Refining an Antibody Fv Against a Sphingomonas DUF6894 Family Protein

The starting design was an antibody Fv that sat across a helix and neighbouring strands of its target, a DUF6894 family protein from Sphingomonas.

Target sequence: MSRYYFHREGAGDTSDPAGAELPDDGAVREWAKREALILGIEQIRQQGRLVLGSRVTVTDEDGAEVARVCVGDAIEVHE

Starting design: VH: QVQLLESGGGLVQPGGSLRLSCAASGFTFDVLVSSWVRQAPGKGLEWVSGIDEVLDKIYYADSVKGRFTISRDNSKNTLYLQMNSLRAEDTAVYYCARMSLSPFSPERRDYWGQGTLVTVSS VL: QSVLTQPPSASGTPGQRVTISCSGSSSNVWYYGVSWYQQLPGTAPKLLIYKNDQRPSGVPDRFSGSKSGTSASLAISGLQSEDEADYYCSALGNNFAEWVFGGGTKLTVL

A model of the two together, with the target as the first chain:
Amino acid sequence: MSRYYFHREGAGDTSDPAGAELPDDGAVREWAKREALILGIEQIRQQGRLVLGSRVTVTDEDGAEVARVCVGDAIEVHE
Amino acid sequence: QVQLLESGGGLVQPGGSLRLSCAASGFTFDVLVSSWVRQAPGKGLEWVSGIDEVLDKIYYADSVKGRFTISRDNSKNTLYLQMNSLRAEDTAVYYCARMSLSPFSPERRDYWGQGTLVTVSS
Amino acid sequence: QSVLTQPPSASGTPGQRVTISCSGSSSNVWYYGVSWYQQLPGTAPKLLIYKNDQRPSGVPDRFSGSKSGTSASLAISGLQSEDEADYYCSALGNNFAEWVFGGGTKLTVL
């Protein structure tokens, strides 16, 4: 279990002061994807559009980036 | 205003089944988590099951795994709990709770129903 | 594994300040902070505090929350007879849909 911090970047930056204790890289990527999807949902609700290059960046306790998920990579668009 | 209304509670014998419904009035676009929370008479709140609406993932408390099934019908804006193989310890008021969960949102919104009583007794 | 521990009861007299503690550990998920609920007899829980110290609209400012490390506290200043209720702390469990609740604190107004 290590602590990871989930930051929003690229369309109004917001830092995560609390973080989450997560057991492995798979959990980190799942959390990052979830937060990127939420970011996209909020963009649609507030502005009626997506900023596909906006992203969630994950840092460890030392501040090193360990993951990055763009809104454009998190969403699935189907016909 | 969003309002939640549970239904489907009642008296059932051990081993029996019930299906709970939670209908929402109004829009719930800001809801990211949907769950069932129960409270046995004179006891505290206990989470039973939930859906992460963002990842579309379903979770159960260990005490109900294999016996209860959570589901939803988005066209009816309704959450369900199918309860099978009921036991006396499942006796409780069952609340439907839906909420916005984001650490970055300016305000969190909780929607709770008033509960429906399930009594499992011989 | 996630456990939130509350004292089973608390009491105070009208006008006093009362605090209710909620003890967790590093195993708890603090990502969404601590929430506090008030439950009057025969009613659904009502959200009082979220993100450790934020009040939803309509909650009086005499209710306040704090968190330090893995311990959280609900404070009620200017205690009133209608504050007699059960109080629960809550935090996210091991997944995005699981809420861990404390065992509850019965507040008596003397």

All structures and binding effects described here came from computation rather than measurement. Numbering is sequential along each chain; binder residues are labelled heavy-chain or light-chain, and unlabelled residues belong to the target.

Heavy-chain L32, V54 and L55 covered the helix from E30 to I38. Heavy-chain D52 and K57 formed salt bridges with R34 and E30, respectively, while heavy-chain S102 and S105 hydrogen-bonded to E42. Light-chain V29, Y31, L92 and F96 gathered around W31.

1. The first variant combined heavy-chain F29→L and K57→S with light-chain V29→I and L92→T. The old heavy-chain residues had grazed R45 and paired with E30, respectively; both light-chain residues had touched W31. The combination was predicted to be roughly affinity-neutral and was not kept. The replacements lost the E30 and W31 contacts, but heavy-chain L29 met R45, and the shifted binder gained hydrogen bonds to R34 and E35, which may have compensated.

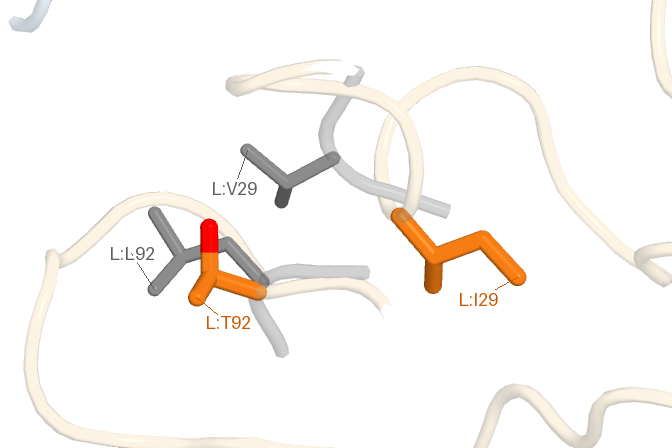
Light-chain V29→I and L92→T, with the old binder laid onto the new pose, old side chains in gray and new in orange; no target residues, otherwise blue, are near enough to appear. Here and below, any dashes link polar atoms that lie close in one sampled model; some don't hold up in repeat predictions, and the text doesn't count them.

2. Heavy-chain S102→L replaced the CDR-H3 serine that hydrogen-bonded to E42. With it in place, the binder was predicted to bind worse than the starting design, so serine stayed. Leucine lay against I38 and the pose shifted. The nonpolar contact apparently could not make up for a hydroxyl suited to the glutamate.

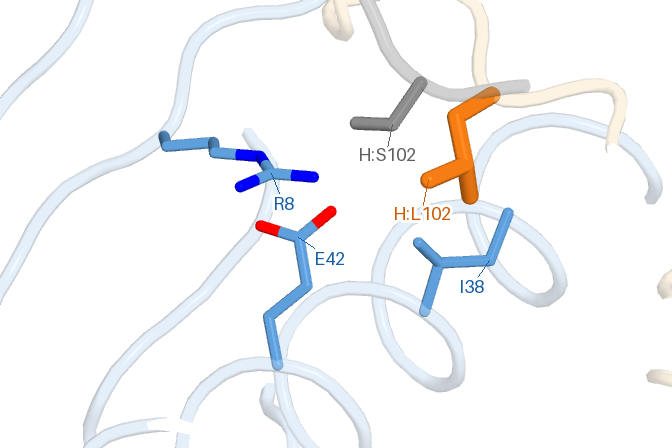
Heavy-chain S102→L with target R8, I38 and E42.

3. Heavy-chain F104→L removed a CDR-H3 ring that rested on R8 and T14. The change was computed to be about neutral for binding and was set aside. Leucine reached F6, R8, S15, D16 and E35, and its loop gained hydrogen bonds, but light-chain contacts with E35 and W31 were lost. Gains and losses seemed to cancel.

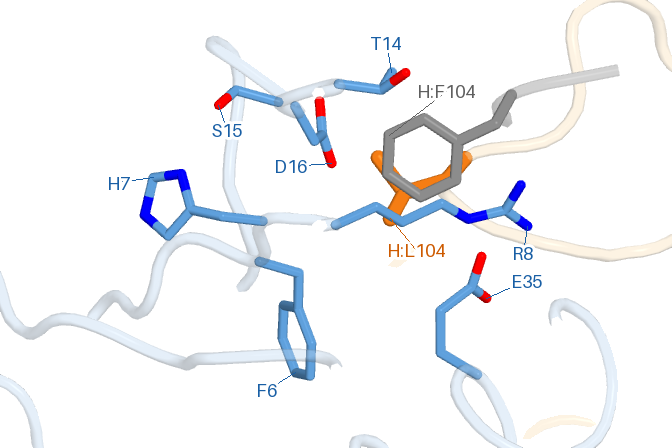
Heavy-chain F104→L with target F6, R8, T14, S15, D16 and E35.

4. Heavy-chain F104→L was next paired with light-chain V29→I in CDR-L1. The phenylalanine had touched R8 and T14, and the valine W31. Modelled engagement persisted essentially unchanged, and neither substitution was kept. Leucine settled much as before, while isoleucine made no lasting contact, suggesting that the valine's contact was dispensable.

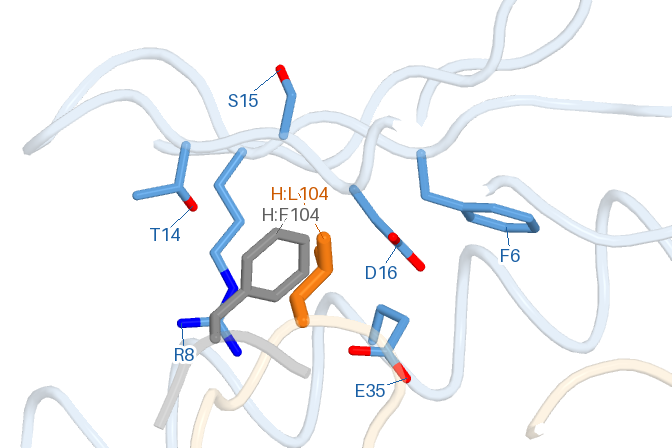
Heavy-chain F104→L among target F6, R8, T14, D16 and E35.

5. Heavy-chain L32→N and L55→S replaced a CDR-H1 leucine lying on I38 and a CDR-H2 leucine lying on E30 and R34. The prediction classed the pair as affinity-reducing, and it was dropped. Asparagine only brushed R34 and I38, serine lost contact, and the binder moved. Lost nonpolar cover over the helix was the likely cause, although neither substitution was tested alone.

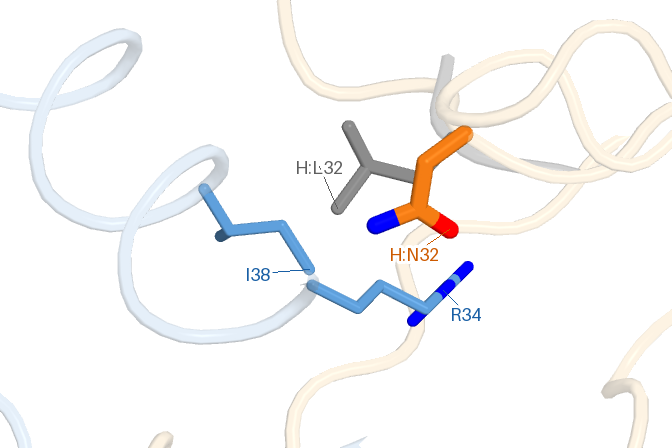
Heavy-chain L32→N with target R34 and I38.

6. Heavy-chain F29→N and K57→N altered the CDR-H1 ring near R45 and the CDR-H2 lysine paired with E30. Predicted binding deteriorated, leaving the starting design ahead. Heavy-chain N29 still only grazed R45, and heavy-chain N57 offered E30 a hydrogen bond instead of a salt bridge. Losing the charge pair may have mattered more without the compensating contacts of variant 1.

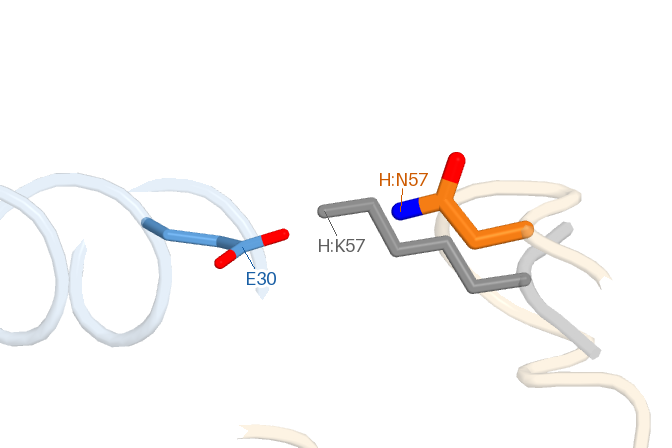
Heavy-chain K57→N with target E30.

7. Light-chain Y32→R replaced a CDR-L1 tyrosine that hydrogen-bonded to R34 and E35. In the modelled complex this was an affinity-reducing change, and it was discarded. Arginine formed a salt bridge with E35 but made no bond to R34, and light-chain V29 left W31. A positive charge near R34 may have offset the new pairing.

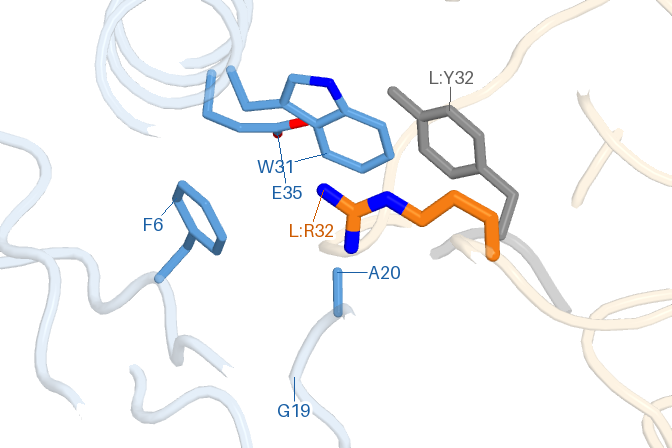
Light-chain Y32→R, with the old binder laid onto the new pose, beside target F6, G19, A20, W31 and E35.

8. This variant joined heavy-chain S102→W and F104→S to light-chain S26→H and F96→Y. In that order, the old residues had bonded to E42, touched R8 and T14, skimmed R3 and E21, and rested on E30, W31 and R34. With these in place, the binder was expected to bind worse, and none was kept. In a shifted pose, only the tyrosine among them held steady contact, with W31 and R34. Lost CDR-H3 contacts plausibly contributed.

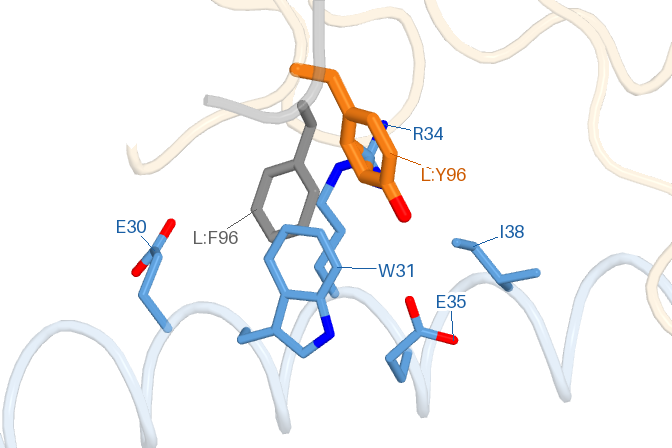
Light-chain F96→Y with target E30, W31, R34, E35 and I38.

9. Heavy-chain L32→D and S102→E put acids where the old residues had met I38 and E42, respectively. The changes hurt predicted binding and were dropped. No reliable pose emerged, so new contacts could not be assigned. A charge beside nonpolar I38 and repulsion from E42 were both possible penalties.

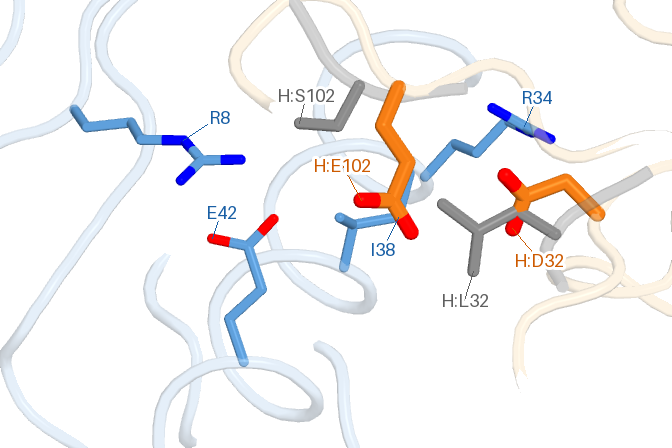
Heavy-chain S102→E and L32→D with target R8, R34, I38 and E42.

10. Heavy-chain S102→I exchanged the hydroxyl bonded to E42 for a branched hydrocarbon. Modelled engagement waned, and the starting design remained the best design so far. Isoleucine leaned on I38, and heavy-chain D30 gained a salt bridge with R45. As with leucine, the result suggested that this position suited a small hydrogen-bonding side chain.

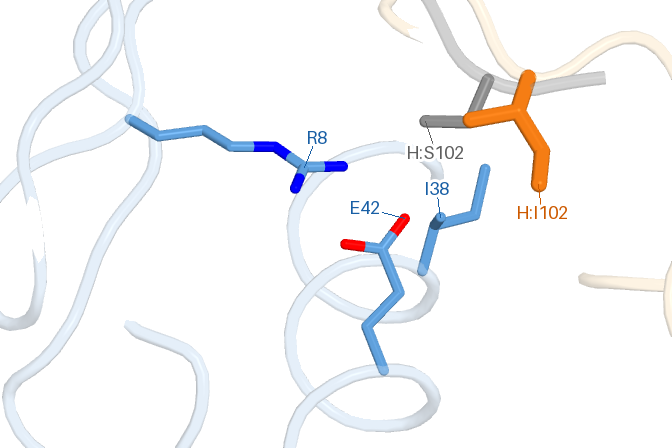
Heavy-chain S102→I with target R8, I38 and E42.

11. Heavy-chain P103→L replaced a CDR-H3 proline that scarcely reached E35. The prediction classed it as strongly affinity-enhancing, making it the best design so far. Leucine nestled against F6, W31 and E35, and its backbone hydrogen-bonded to E35. As the pose shifted, light-chain Y31 left F6 and E35, heavy-chain F104 reached F6, and the heavy-chain L101 backbone bonded to R34. Leucine probably filled space between the target's aromatic rings while supplying the backbone NH that proline lacks.

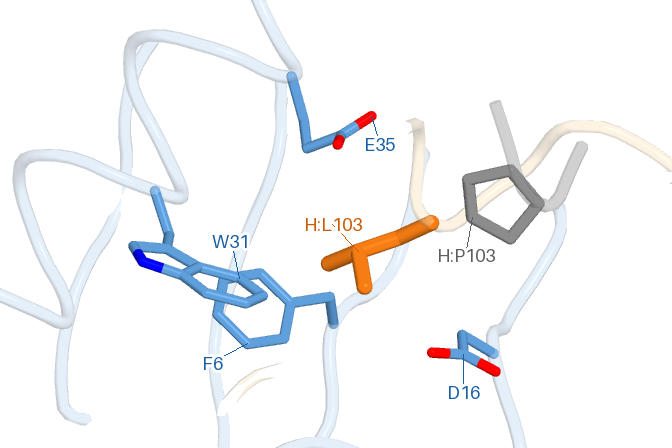
Heavy-chain P103→L with target F6, D16, W31 and E35.

12. That design received heavy-chain L32→V, L101→K and F104→W, plus light-chain V29→I. The old residues had, respectively, covered I38, bonded to R34 through the backbone, spread over the strands and E35, and grazed M1. Predicted binding deteriorated sharply, and the variant was discarded. Lysine kept the backbone bond, but valine only skimmed the helix, tryptophan retained just F6 and R8, and isoleucine made no steady contact. Light-chain K51 also lost a salt bridge with D16. Poorer packing was a likely cause, though no single substitution could be blamed.

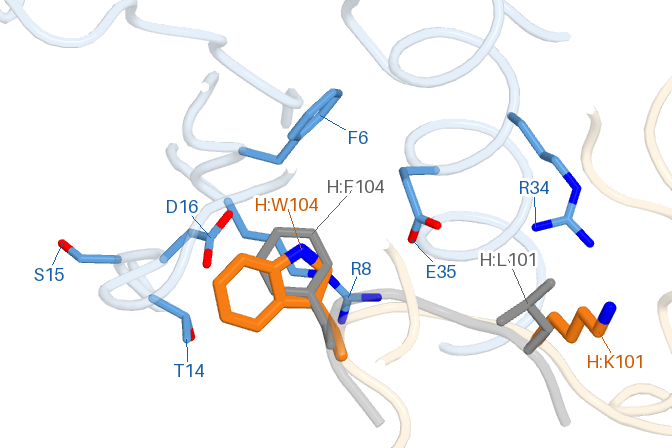
Heavy-chain F104→W and L101→K with target F6, R8, T14, D16, R34 and E35.

13. Heavy-chain V54→L and L103→G were combined with light-chain V29→F and Y31→F. The heavy-chain valine had touched R34, L37 and I38, and the leucine F6, W31 and E35. The light-chain valine had grazed M1, while the tyrosine met M1, E21 to P23, and W31. The set was computed to be strongly affinity-reducing and was not kept. The pose shifted, with light-chain F31 moving toward F6 and E35 and light-chain F29 finding no partner; heavy-chain L54 preserved its helix contacts. Glycine kept the backbone bond to E35 but lost the packing, consistent with an important role for the leucine side chain, though not proof of it.

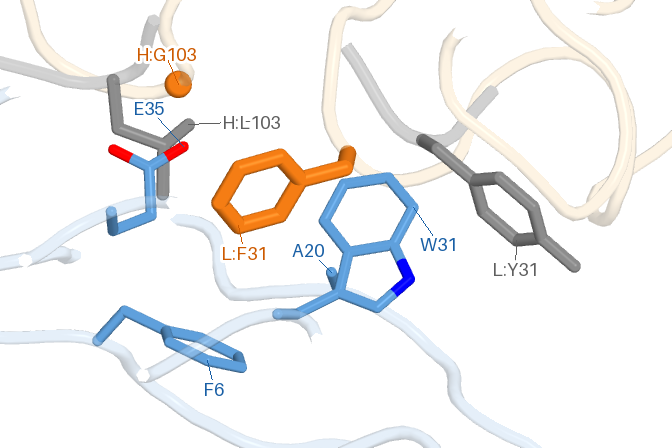
Light-chain Y31→F and heavy-chain L103→G, with the old binder laid onto the new pose, beside target F6, A20, W31 and E35.

14. Heavy-chain F29→D accompanied light-chain N94→L in CDR-L3. The phenylalanine had rested on R45 and bonded to it through the backbone; the asparagine had no stable contact. With both substitutions in place, the binder was predicted to bind better than variant 11, and both were carried forward. Aspartate only grazed R45, whereas leucine lay against P23, A27 and W31 and made a backbone hydrogen bond to W31. Covering this nonpolar patch offered a plausible explanation, but the substitutions were not separated.

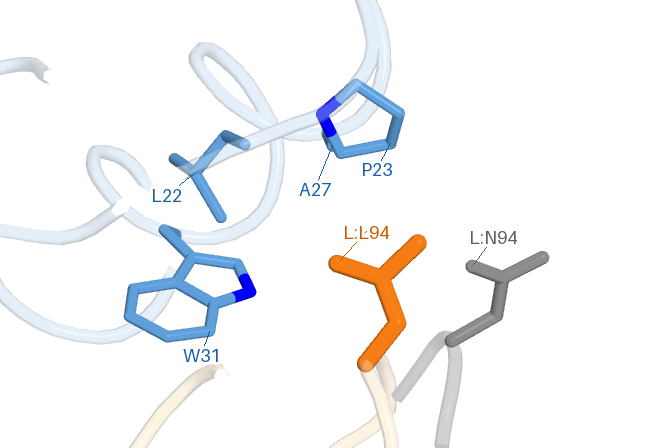
Light-chain N94→L with target L22, P23, A27 and W31.

15. Heavy-chain V54→I and F104→L were added with light-chain W30→G and K51→R. The valine had covered R34, L37 and I38, and the phenylalanine the strands and E35; the tryptophan lacked steady contact, and the CDR-L2 lysine just reached D16. The changes helped predicted binding relative to variant 14 and were kept. Isoleucine held the same helix contacts, while leucine added D16, V56 and a backbone bond to E35. Glycine bonded backbone to backbone with E21, and arginine paired with D16 and bonded to the G19 backbone, although light-chain K67 came near the like-charged R3. Because heavy-chain F104→L had been neutral earlier, the gain probably depended on its companions or its altered surroundings.

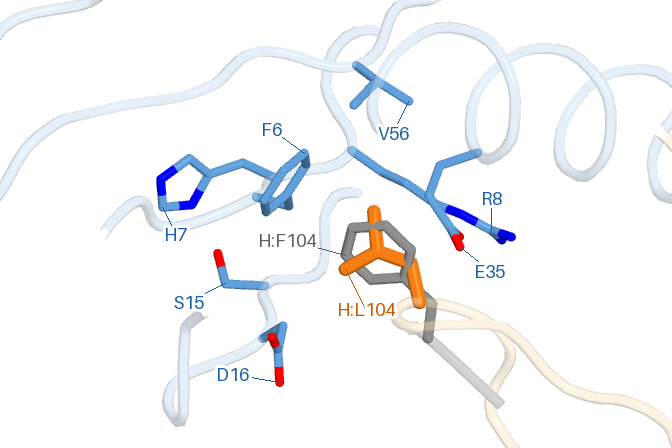
Heavy-chain F104→L with target F6, H7, R8, S15, D16, E35 and V56.

Variant 15 was the best design overall and was predicted to bind far better than the start, with a confidently modelled interface. It carried heavy-chain F29→D, V54→I, P103→L and F104→L, and light-chain W30→G, K51→R and N94→L.

Final design: VH: QVQLLESGGGLVQPGGSLRLSCAASGFTDDVLVSSWVRQAPGKGLEWVSGIDEILDKIYYADSVKGRFTISRDNSKNTLYLQMNSLRAEDTAVYYCARMSLSLLSPERRDYWGQGTLVTVSS VL: QSVLTQPPSASGTPGQRVTISCSGSSSNVGYYGVSWYQQLPGTAPKLLIYRNDQRPSGVPDRFSGSKSGTSASLAISGLQSEDEADYYCSALGLNFAEWVFGGGTKLTVL

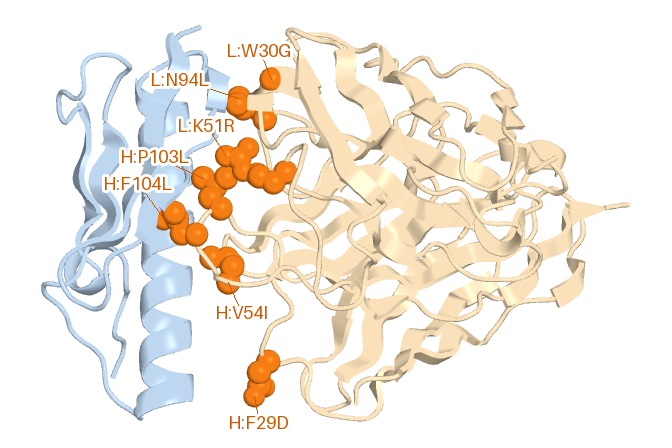
The final complex, with the target in pale blue, the binder in pale orange and side chains that differ from the start as orange spheres.

The predictions favored a nonpolar core with polar contacts around it. The clearest preference was for leucine at heavy-chain 103, against F6 and W31, with its backbone bonded to E35. The best design also placed aliphatic side chains at heavy-chain 32, 54 and 55 along the helix, at heavy-chain 104 over the strands, and at light-chain 94 beside P23 and A27, while aromatic light-chain Y31 and F96 flanked W31. Salt bridges joined heavy-chain D52 to R34, heavy-chain K57 to E30, and light-chain R51 to D16.

The predictions disfavored bulky replacements for heavy-chain S102 and arginine at light-chain 32. On the weaker evidence of combined substitutions, they also disfavored smaller or polar residues at heavy-chain 32 and 55, glycine at heavy-chain 103, and serine or tryptophan at heavy-chain 104.